# Mutating a minibinder against a CZB domain-containing protein

The target is a CZB domain-containing protein from Gammaproteobacteria, and the sequence used here may be a single domain of it. The binding site is mostly helical. One part is a helix face lined with aliphatic side chains, and the other mixes aromatic and charged residues from further helices and loops.

Target sequence: MATSSSQIDVVVTQVLAQSGRMQQVIHSAASTSFLNTTKLDHAVWKNTIYRLIDQQHFHEPVSDHAQCRLGKWYFEGQGAELFAHKPGFRELDGPHKRVHESGKAALHAREQGDIKSMVEQLKTMENASMQVVHCIDRLLESA

The binder is a helical miniprotein of 92 residues.

Starting sequence: NPSSGGGSLEELSLRLTRAFQRQRLAQLRTARRNVRALIREAEAKDSDSDDDQSWLRDARRGARGFTRRIERIEAMNDDEFAAFYAAYIASQ

All structures and binding outcomes here are computed predictions, and none comes from an assay. Each variant is made from the running best and compared with it, beginning with the starting design.

## Ala59 to Leu

Q: Ala59, on the binder's second helix, only grazes target Phe75. What does a larger leucine do there?

A: The mutation is computed to be unfavorable and is dropped. Leu59 does pack against Phe75, but the binder loses contacts with target Gln23, Ala84 and Arg90. The added bulk may disturb the fit elsewhere.

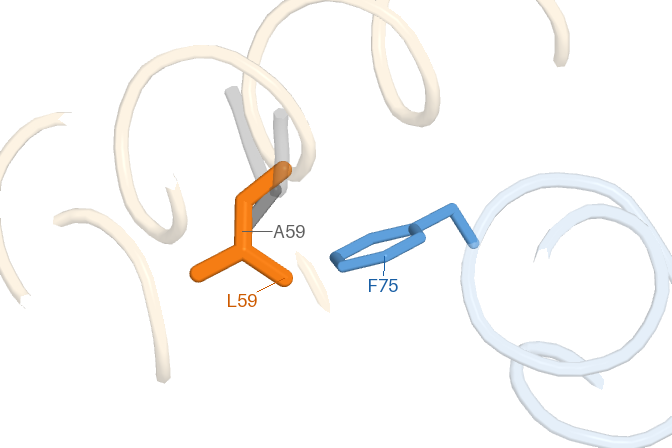
Binder Ala59 to Leu beside target Phe75, with the old side chain in gray, the new one in orange and the target in blue. Only one of the repeated predictions is pictured each time, with dashes for its possible hydrogen bonds; the text follows the consensus of the predictions, so the two can differ.

## Arg69 to Lys

Q: Binder Arg69, on the second helix, forms a salt bridge with target Glu81. How does lysine compare?

A: It is predicted to be harmless but no better, so arginine stays. Lys69 trades the bridge for a hydrogen bond to the backbone of target Glu76, perhaps an even exchange. Binder Gln27 also loses its hydrogen bond to target Gln23.

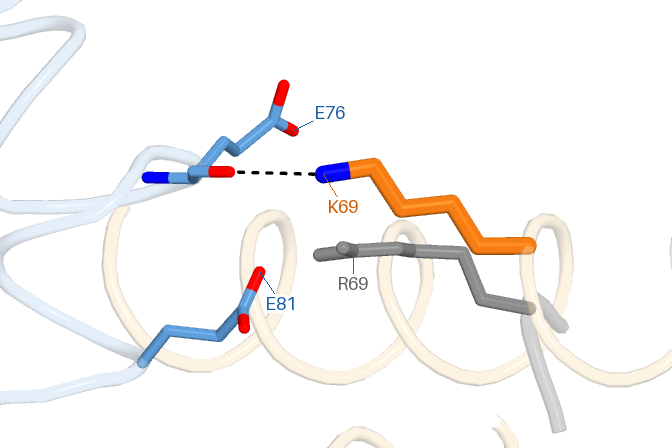
Binder Arg69 to Lys, with target Glu76 and Glu81.

## Leu16 to Tyr and Asp58 to Ile

Q: On the binder's first helix, Leu16 rests on target Val12 and Val15, while on the second, Asp58 lies against target Phe75. What happens with tyrosine at 16 and isoleucine at 58?

A: This variant is inferior by the score and is set aside. The binder can no longer be placed reliably. Tyrosine may be too large and polar for the valine surface, but the effects of the two mutations cannot be separated.

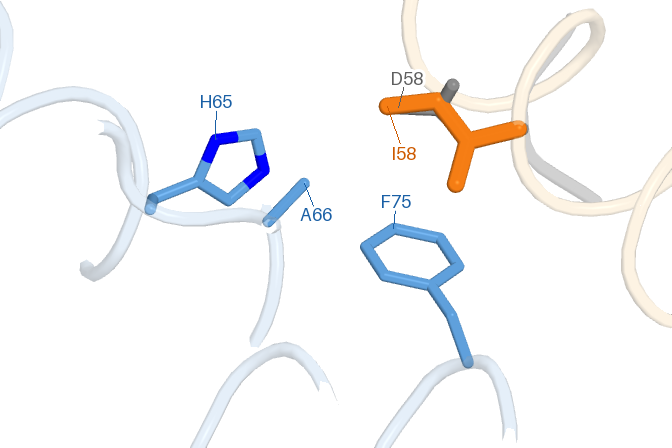
Binder Asp58 to Ile, with target His65, Ala66 and Phe75.

## Gly62 to Met and Phe66 to Leu

Q: In the binder's second helix, Gly62 lightly brushes target Phe75 and Glu76, and Phe66 covers target Ala80 and Glu81. How do methionine at 62 and leucine at 66 fare?

A: Together they are predicted to be severely damaging, and neither is kept. No dependable binding arrangement emerges. Methionine could crowd a close approach, leucine could give up useful aromatic packing, or both.

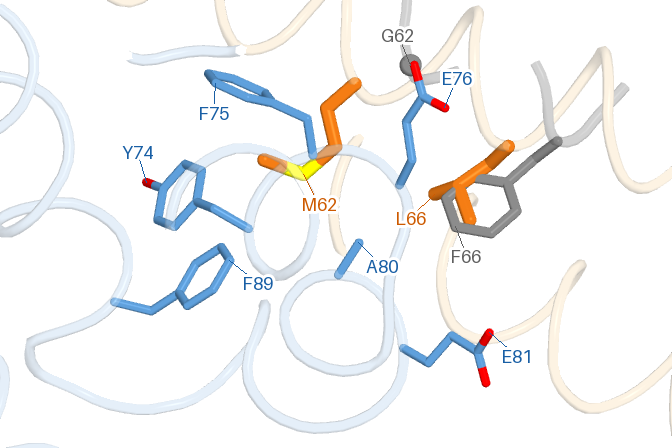
Binder Gly62 to Met and Phe66 to Leu, with target Tyr74, Phe75, Glu76, Ala80, Glu81 and Phe89.

## Leu12 to Trp and Phe20 to Val

Q: Along the binder's first helix, Leu12 meets target Val11, and Phe20 spans target Val15, Leu16 and Ser19. What follows from tryptophan at 12 and valine at 20?

A: The pair is computed to be strongly unfavorable and is discarded. The modelled complex is uncertain. Enlarging one side chain while shrinking another plausibly spoils the match between the helices, though either mutation alone might be responsible.

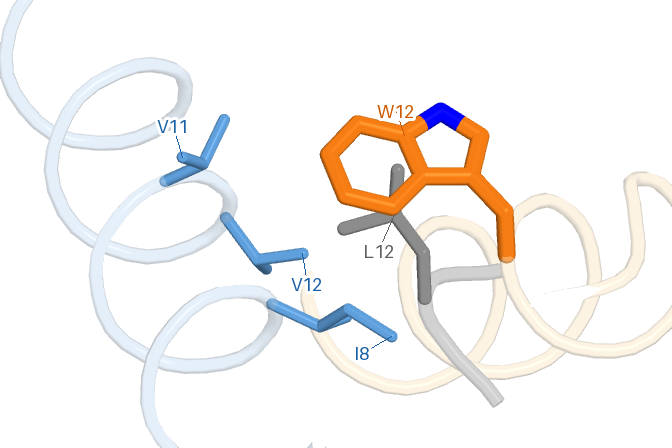
Binder Leu12 to Trp, with target Ile8, Val11 and Val12.

## Ser54 to Tyr

Q: Binder Ser54, in the second helix, hydrogen-bonds to target Lys97. What is the effect of tyrosine, which also has a hydroxyl?

A: Tyrosine is predicted to be harmful, so serine remains. The binder's position is too uncertain to read contacts from. The ring carries the hydroxyl much farther from the backbone and may not fit here.

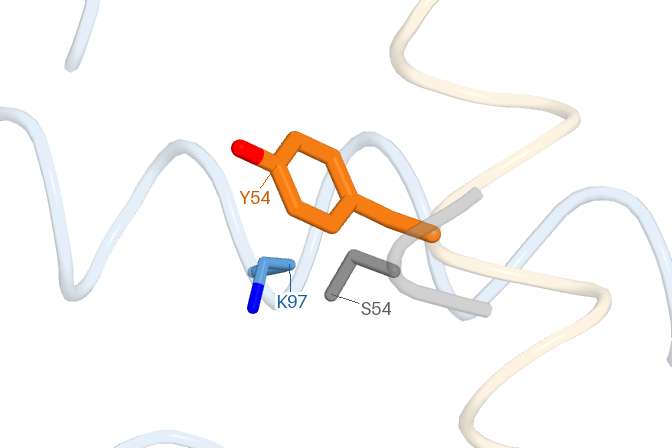
Binder Ser54 to Tyr, with target Lys97.

## Asp52 to Phe

Q: Early in the binder's second helix, Asp52 makes a salt bridge with target Arg90. What if it becomes phenylalanine?

A: By the score the variant is far inferior, and aspartate is retained. No trustworthy complex is obtained. A likely reason is that a bulky neutral ring replaces a charge well matched to arginine.

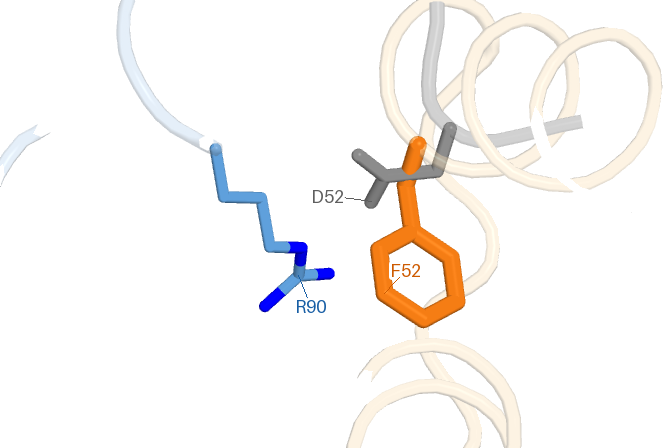
Binder Asp52 to Phe, with target Arg90.

## Asp58 to Ser

Q: Binder Asp58 leans on target Phe75. What changes with a smaller, uncharged serine?

A: Serine is predicted to be tolerated, with no clear gain, and is not adopted. It still touches Phe75, while binder Ser54 loses its hydrogen bond to target Lys97. The negative charge at 58 appears dispensable.

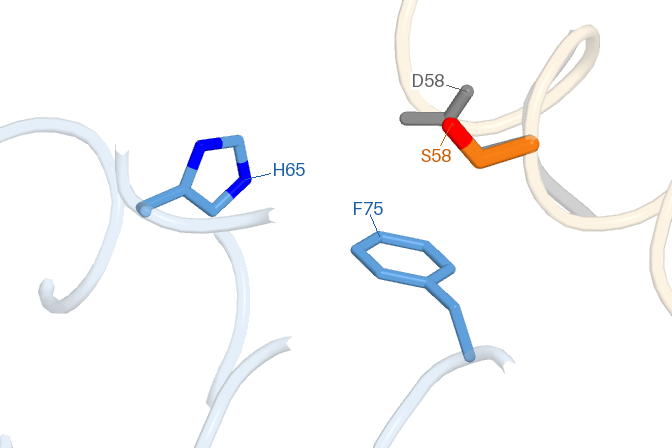
Binder Asp58 to Ser, with target His65 and Phe75.

## Gln27 to Met

Q: Gln27, on the binder's first helix, hydrogen-bonds to target Gln23. How does the similarly sized but nonpolar methionine perform?

A: It is computed to be highly unfavorable and is rejected. The binder has no well-defined placement. Losing the hydrogen bond is an incomplete explanation, since the Lys69 variant loses it without a net cost. Methionine may simply suit these polar surroundings poorly.

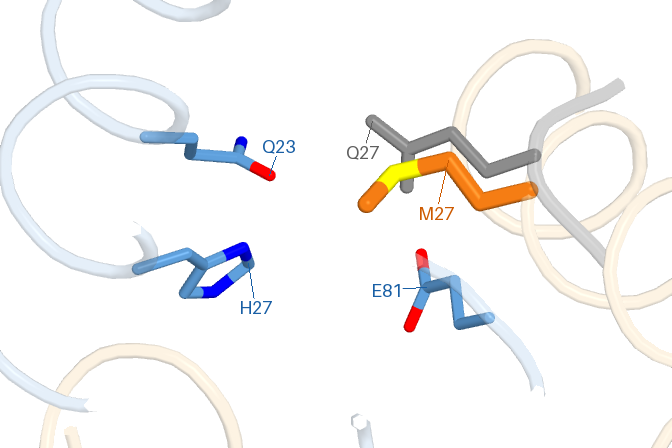
Binder Gln27 to Met, with target Gln23, His27 and Glu81.

## Ala59 to Ser

Q: Binder Ala59 makes only glancing contact with target Phe75. What comes of serine, which adds a hydroxyl?

A: The mutation is predicted to be highly advantageous, and this variant becomes the running best. Ser59 still only grazes Phe75, and binder Gln27 loses its hydrogen bond to target Gln23, so the contacts do not explain the gain. Taken with the leucine result, it suggests a preference for a small, perhaps polar, residue.

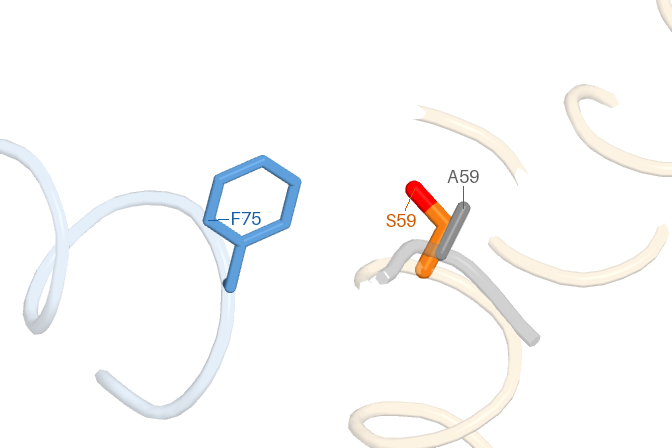
Binder Ala59 to Ser, with target Phe75.

## Phe20 to Tyr

Q: With Ser59 now in place, binder Phe20 sits against target Val15, Leu16 and Ser19. What does tyrosine do here?

A: The result is inferior by the score, and phenylalanine stays. Tyr20 keeps target Leu16 and Ser19 but loses Val15, and binder Gln23 parts from target Leu16. The hydroxyl probably keeps the ring from settling onto this largely nonpolar patch.

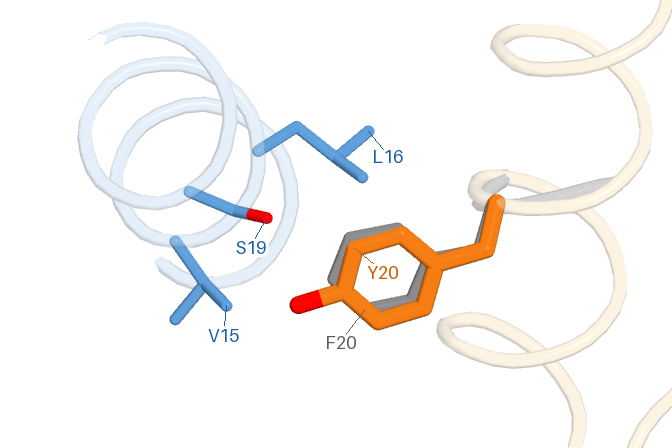
Binder Phe20 to Tyr, with target Val15, Leu16 and Ser19.

## Asn34 to Gly

Q: In the running best, Asn34 of the binder's first helix packs against His85 in a target loop. What happens when it becomes glycine?

A: This is predicted to be very harmful and is not carried forward. Gly34 only skims target Ala84 and His85, although binder Arg69 gains a hydrogen bond to the backbone of target Glu76. Glycine probably costs both loop packing and helix stability.

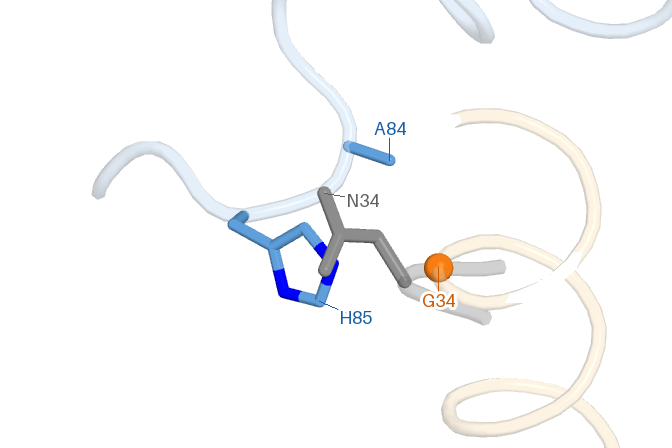
Binder Asn34 to Gly, with target Ala84 and His85.

## Leu16 to Pro

Q: Binder Leu16 nestles against target Val12 and Val15. How does the design respond to proline?

A: Proline is computed to be very unfavorable, so leucine is kept. Pro16 has no lasting contact with the target, and binder Glu11, Leu12 and Phe20 lose target Ile8, Val11 and Ser19, respectively. Proline cannot donate a helical backbone hydrogen bond, so it likely distorts this whole stretch.

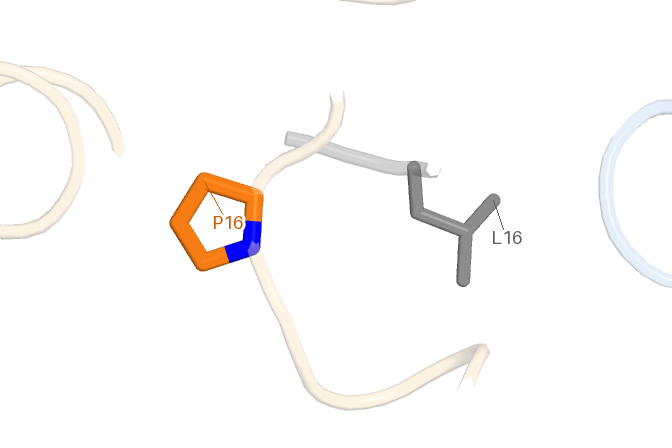
Binder Leu16 to Pro, with the old binder laid onto the new pose and no target residue close enough to draw.

## Ala19 to Met

Q: Ala19, in the binder's first helix, touches target Leu16. What is the outcome with a longer methionine?

A: The mutation is predicted to be damaging, and the running best is unchanged. Met19 reaches target Val12 as well as Leu16, but binder Glu11 loses target Ile8 and binder Gln23 loses target Leu16. A small residue here may let the helices lie closer together.

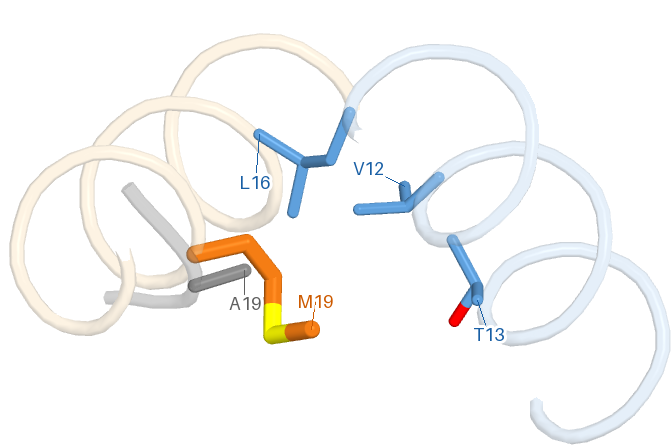
Binder Ala19 to Met, with target Val12, Thr13 and Leu16.

## Trp55 to Phe and Asp58 to His

Q: On the second helix, binder Trp55 hydrogen-bonds to target Tyr74 and packs against it, Phe75, Arg90 and Asp93. Binder Asp58 also meets target Phe75. What do phenylalanine at 55 and histidine at 58 bring?

A: The pair is computed to be favorable, and both mutations join Ser59 in the running best. Phe55 keeps the same packing partners without the hydrogen bond, and His58 contacts target Ala66 as well as Phe75. Binder Ser54 gains packing against target Lys97, while binder Gln23 loses target Leu16. The two rings may fit this aromatic patch better, but neither can be credited alone.

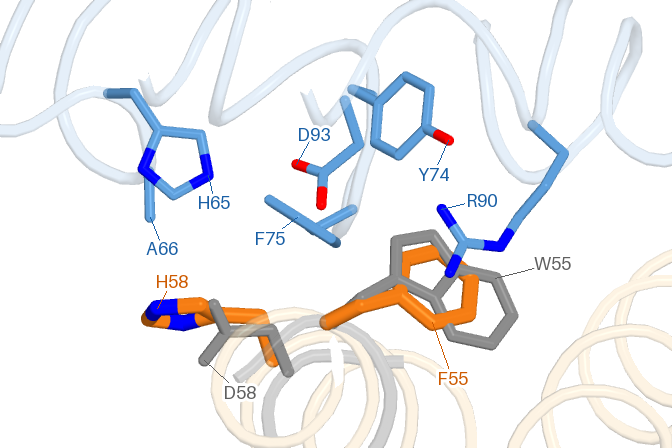
Binder Trp55 to Phe and Asp58 to His, with target His65, Ala66, Tyr74, Phe75, Arg90 and Asp93.

## Arg24 to Ala

Q: From the first helix, binder Arg24 forms a salt bridge with target Glu81. What results from shortening it to alanine?

A: Alanine is far inferior by the score and is not kept. It makes no stable contact, the binder shifts, and binder Leu12, Phe20 and Asn34 lose target Ile8, Ser19 and His85, respectively. The bridge seems to help hold the whole helix in position.

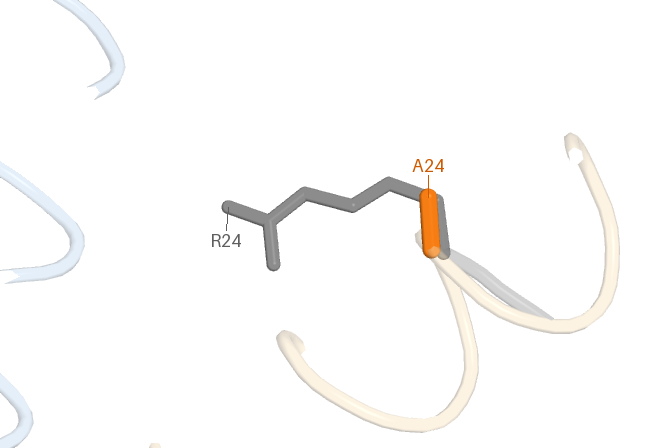
Binder Arg24 to Ala, with the old binder superimposed on the new pose and no target residue near enough to show.

## Ala31 to Gly

Q: Binder Ala31, also on the first helix, packs against target Glu81. What happens when glycine removes its methyl group?

A: The change is predicted to be severely damaging, so alanine stays. Gly31 only brushes target Ala80 and Glu81. Binder Asn34 and Arg69 gain hydrogen bonds to the target backbone, but binder Leu12, Asn34 and Leu38 lose packing against target Ile8, His85 and Ala84, respectively. The methyl probably fills a small space and steadies the helix.

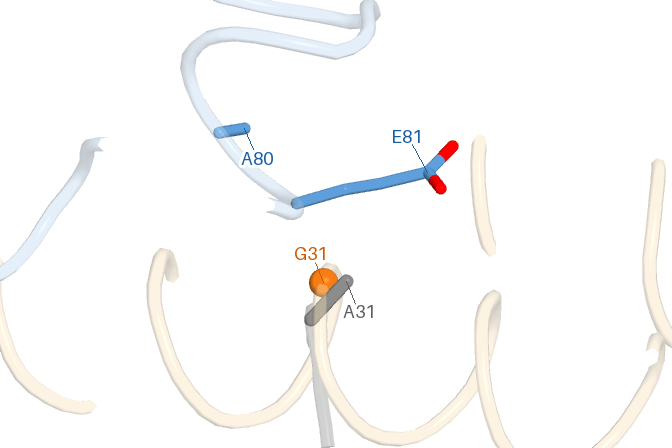
Binder Ala31 to Gly, with target Ala80 and Glu81.

## Tyr85 to Phe

Q: In the running best, Tyr85 on the binder's third helix hydrogen-bonds to target Gln23. How does phenylalanine, lacking the hydroxyl, compare?

A: The two are about level by the score, and tyrosine is retained. Phe85 has no persistent target contact, and binder Leu12 loses target Ile8. The hydrogen bond appears to add little to predicted binding.

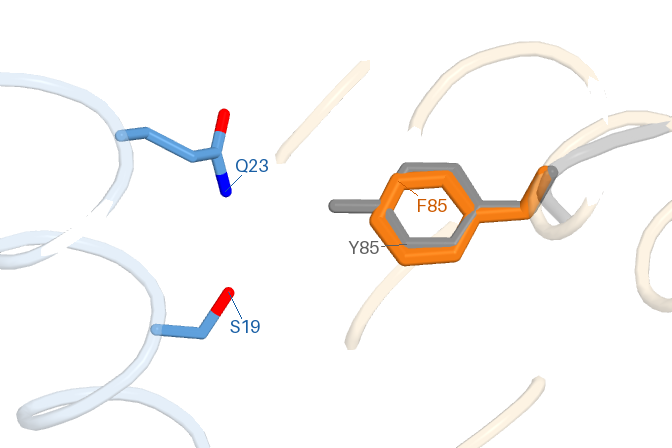
Binder Tyr85 to Phe, with target Ser19 and Gln23.

## The final design: Trp55 to Phe, Asp58 to His and Ala59 to Ser

The overall best carries these three mutations, all on the second helix. It is far superior to the starting design by the score, and its interface is predicted with confidence.

Final sequence: NPSSGGGSLEELSLRLTRAFQRQRLAQLRTARRNVRALIREAEAKDSDSDDDQSFLRHSRRGARGFTRRIERIEAMNDDEFAAFYAAYIASQ

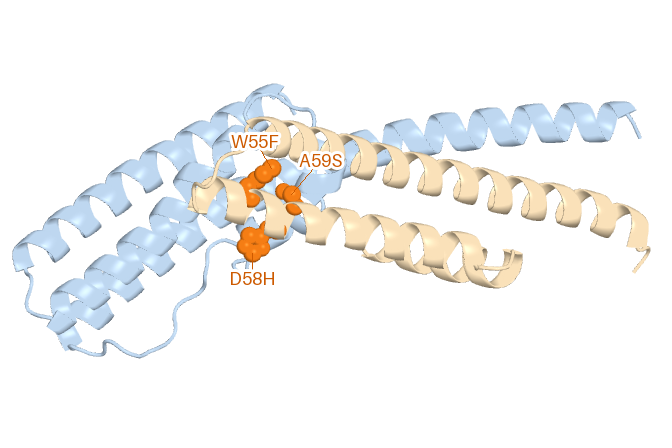
The whole final complex, with the target in pale blue, the binder in pale orange and the mutated side chains Phe55, His58 and Ser59 as orange spheres.

## What this target wants from a binder

Against the target's aliphatic face, from Ile8 to Leu16, the predictions favor an unbroken helix with nonpolar side chains of matching size: binder Leu12, Leu16, a small Ala19 and Phe20. Around target Glu81 and the nearby loop, they favor a positive Arg24, a compact Ala31 and a side chain at 34 that reaches the loop, with Phe66 packing alongside. Binder Gln27 is preferred to methionine, for unclear reasons.

Near target Tyr74 and Phe75, the favored binder residues are a small Ser59 and the rings of Phe55 and His58 in combination. Beside them, an acidic Asp52 suits target Arg90 and a small, polar Ser54 suits target Lys97. The binder is more forgiving at 58, 69 and 85, where serine, lysine and phenylalanine, respectively, are predicted to be tolerated.

The predictions argue against proline or glycine on the contact face of the binder's first helix, added bulk at 19, 54 or 59, a hydroxyl on the ring at 20, and removal of the charged side chains at 24 and 52.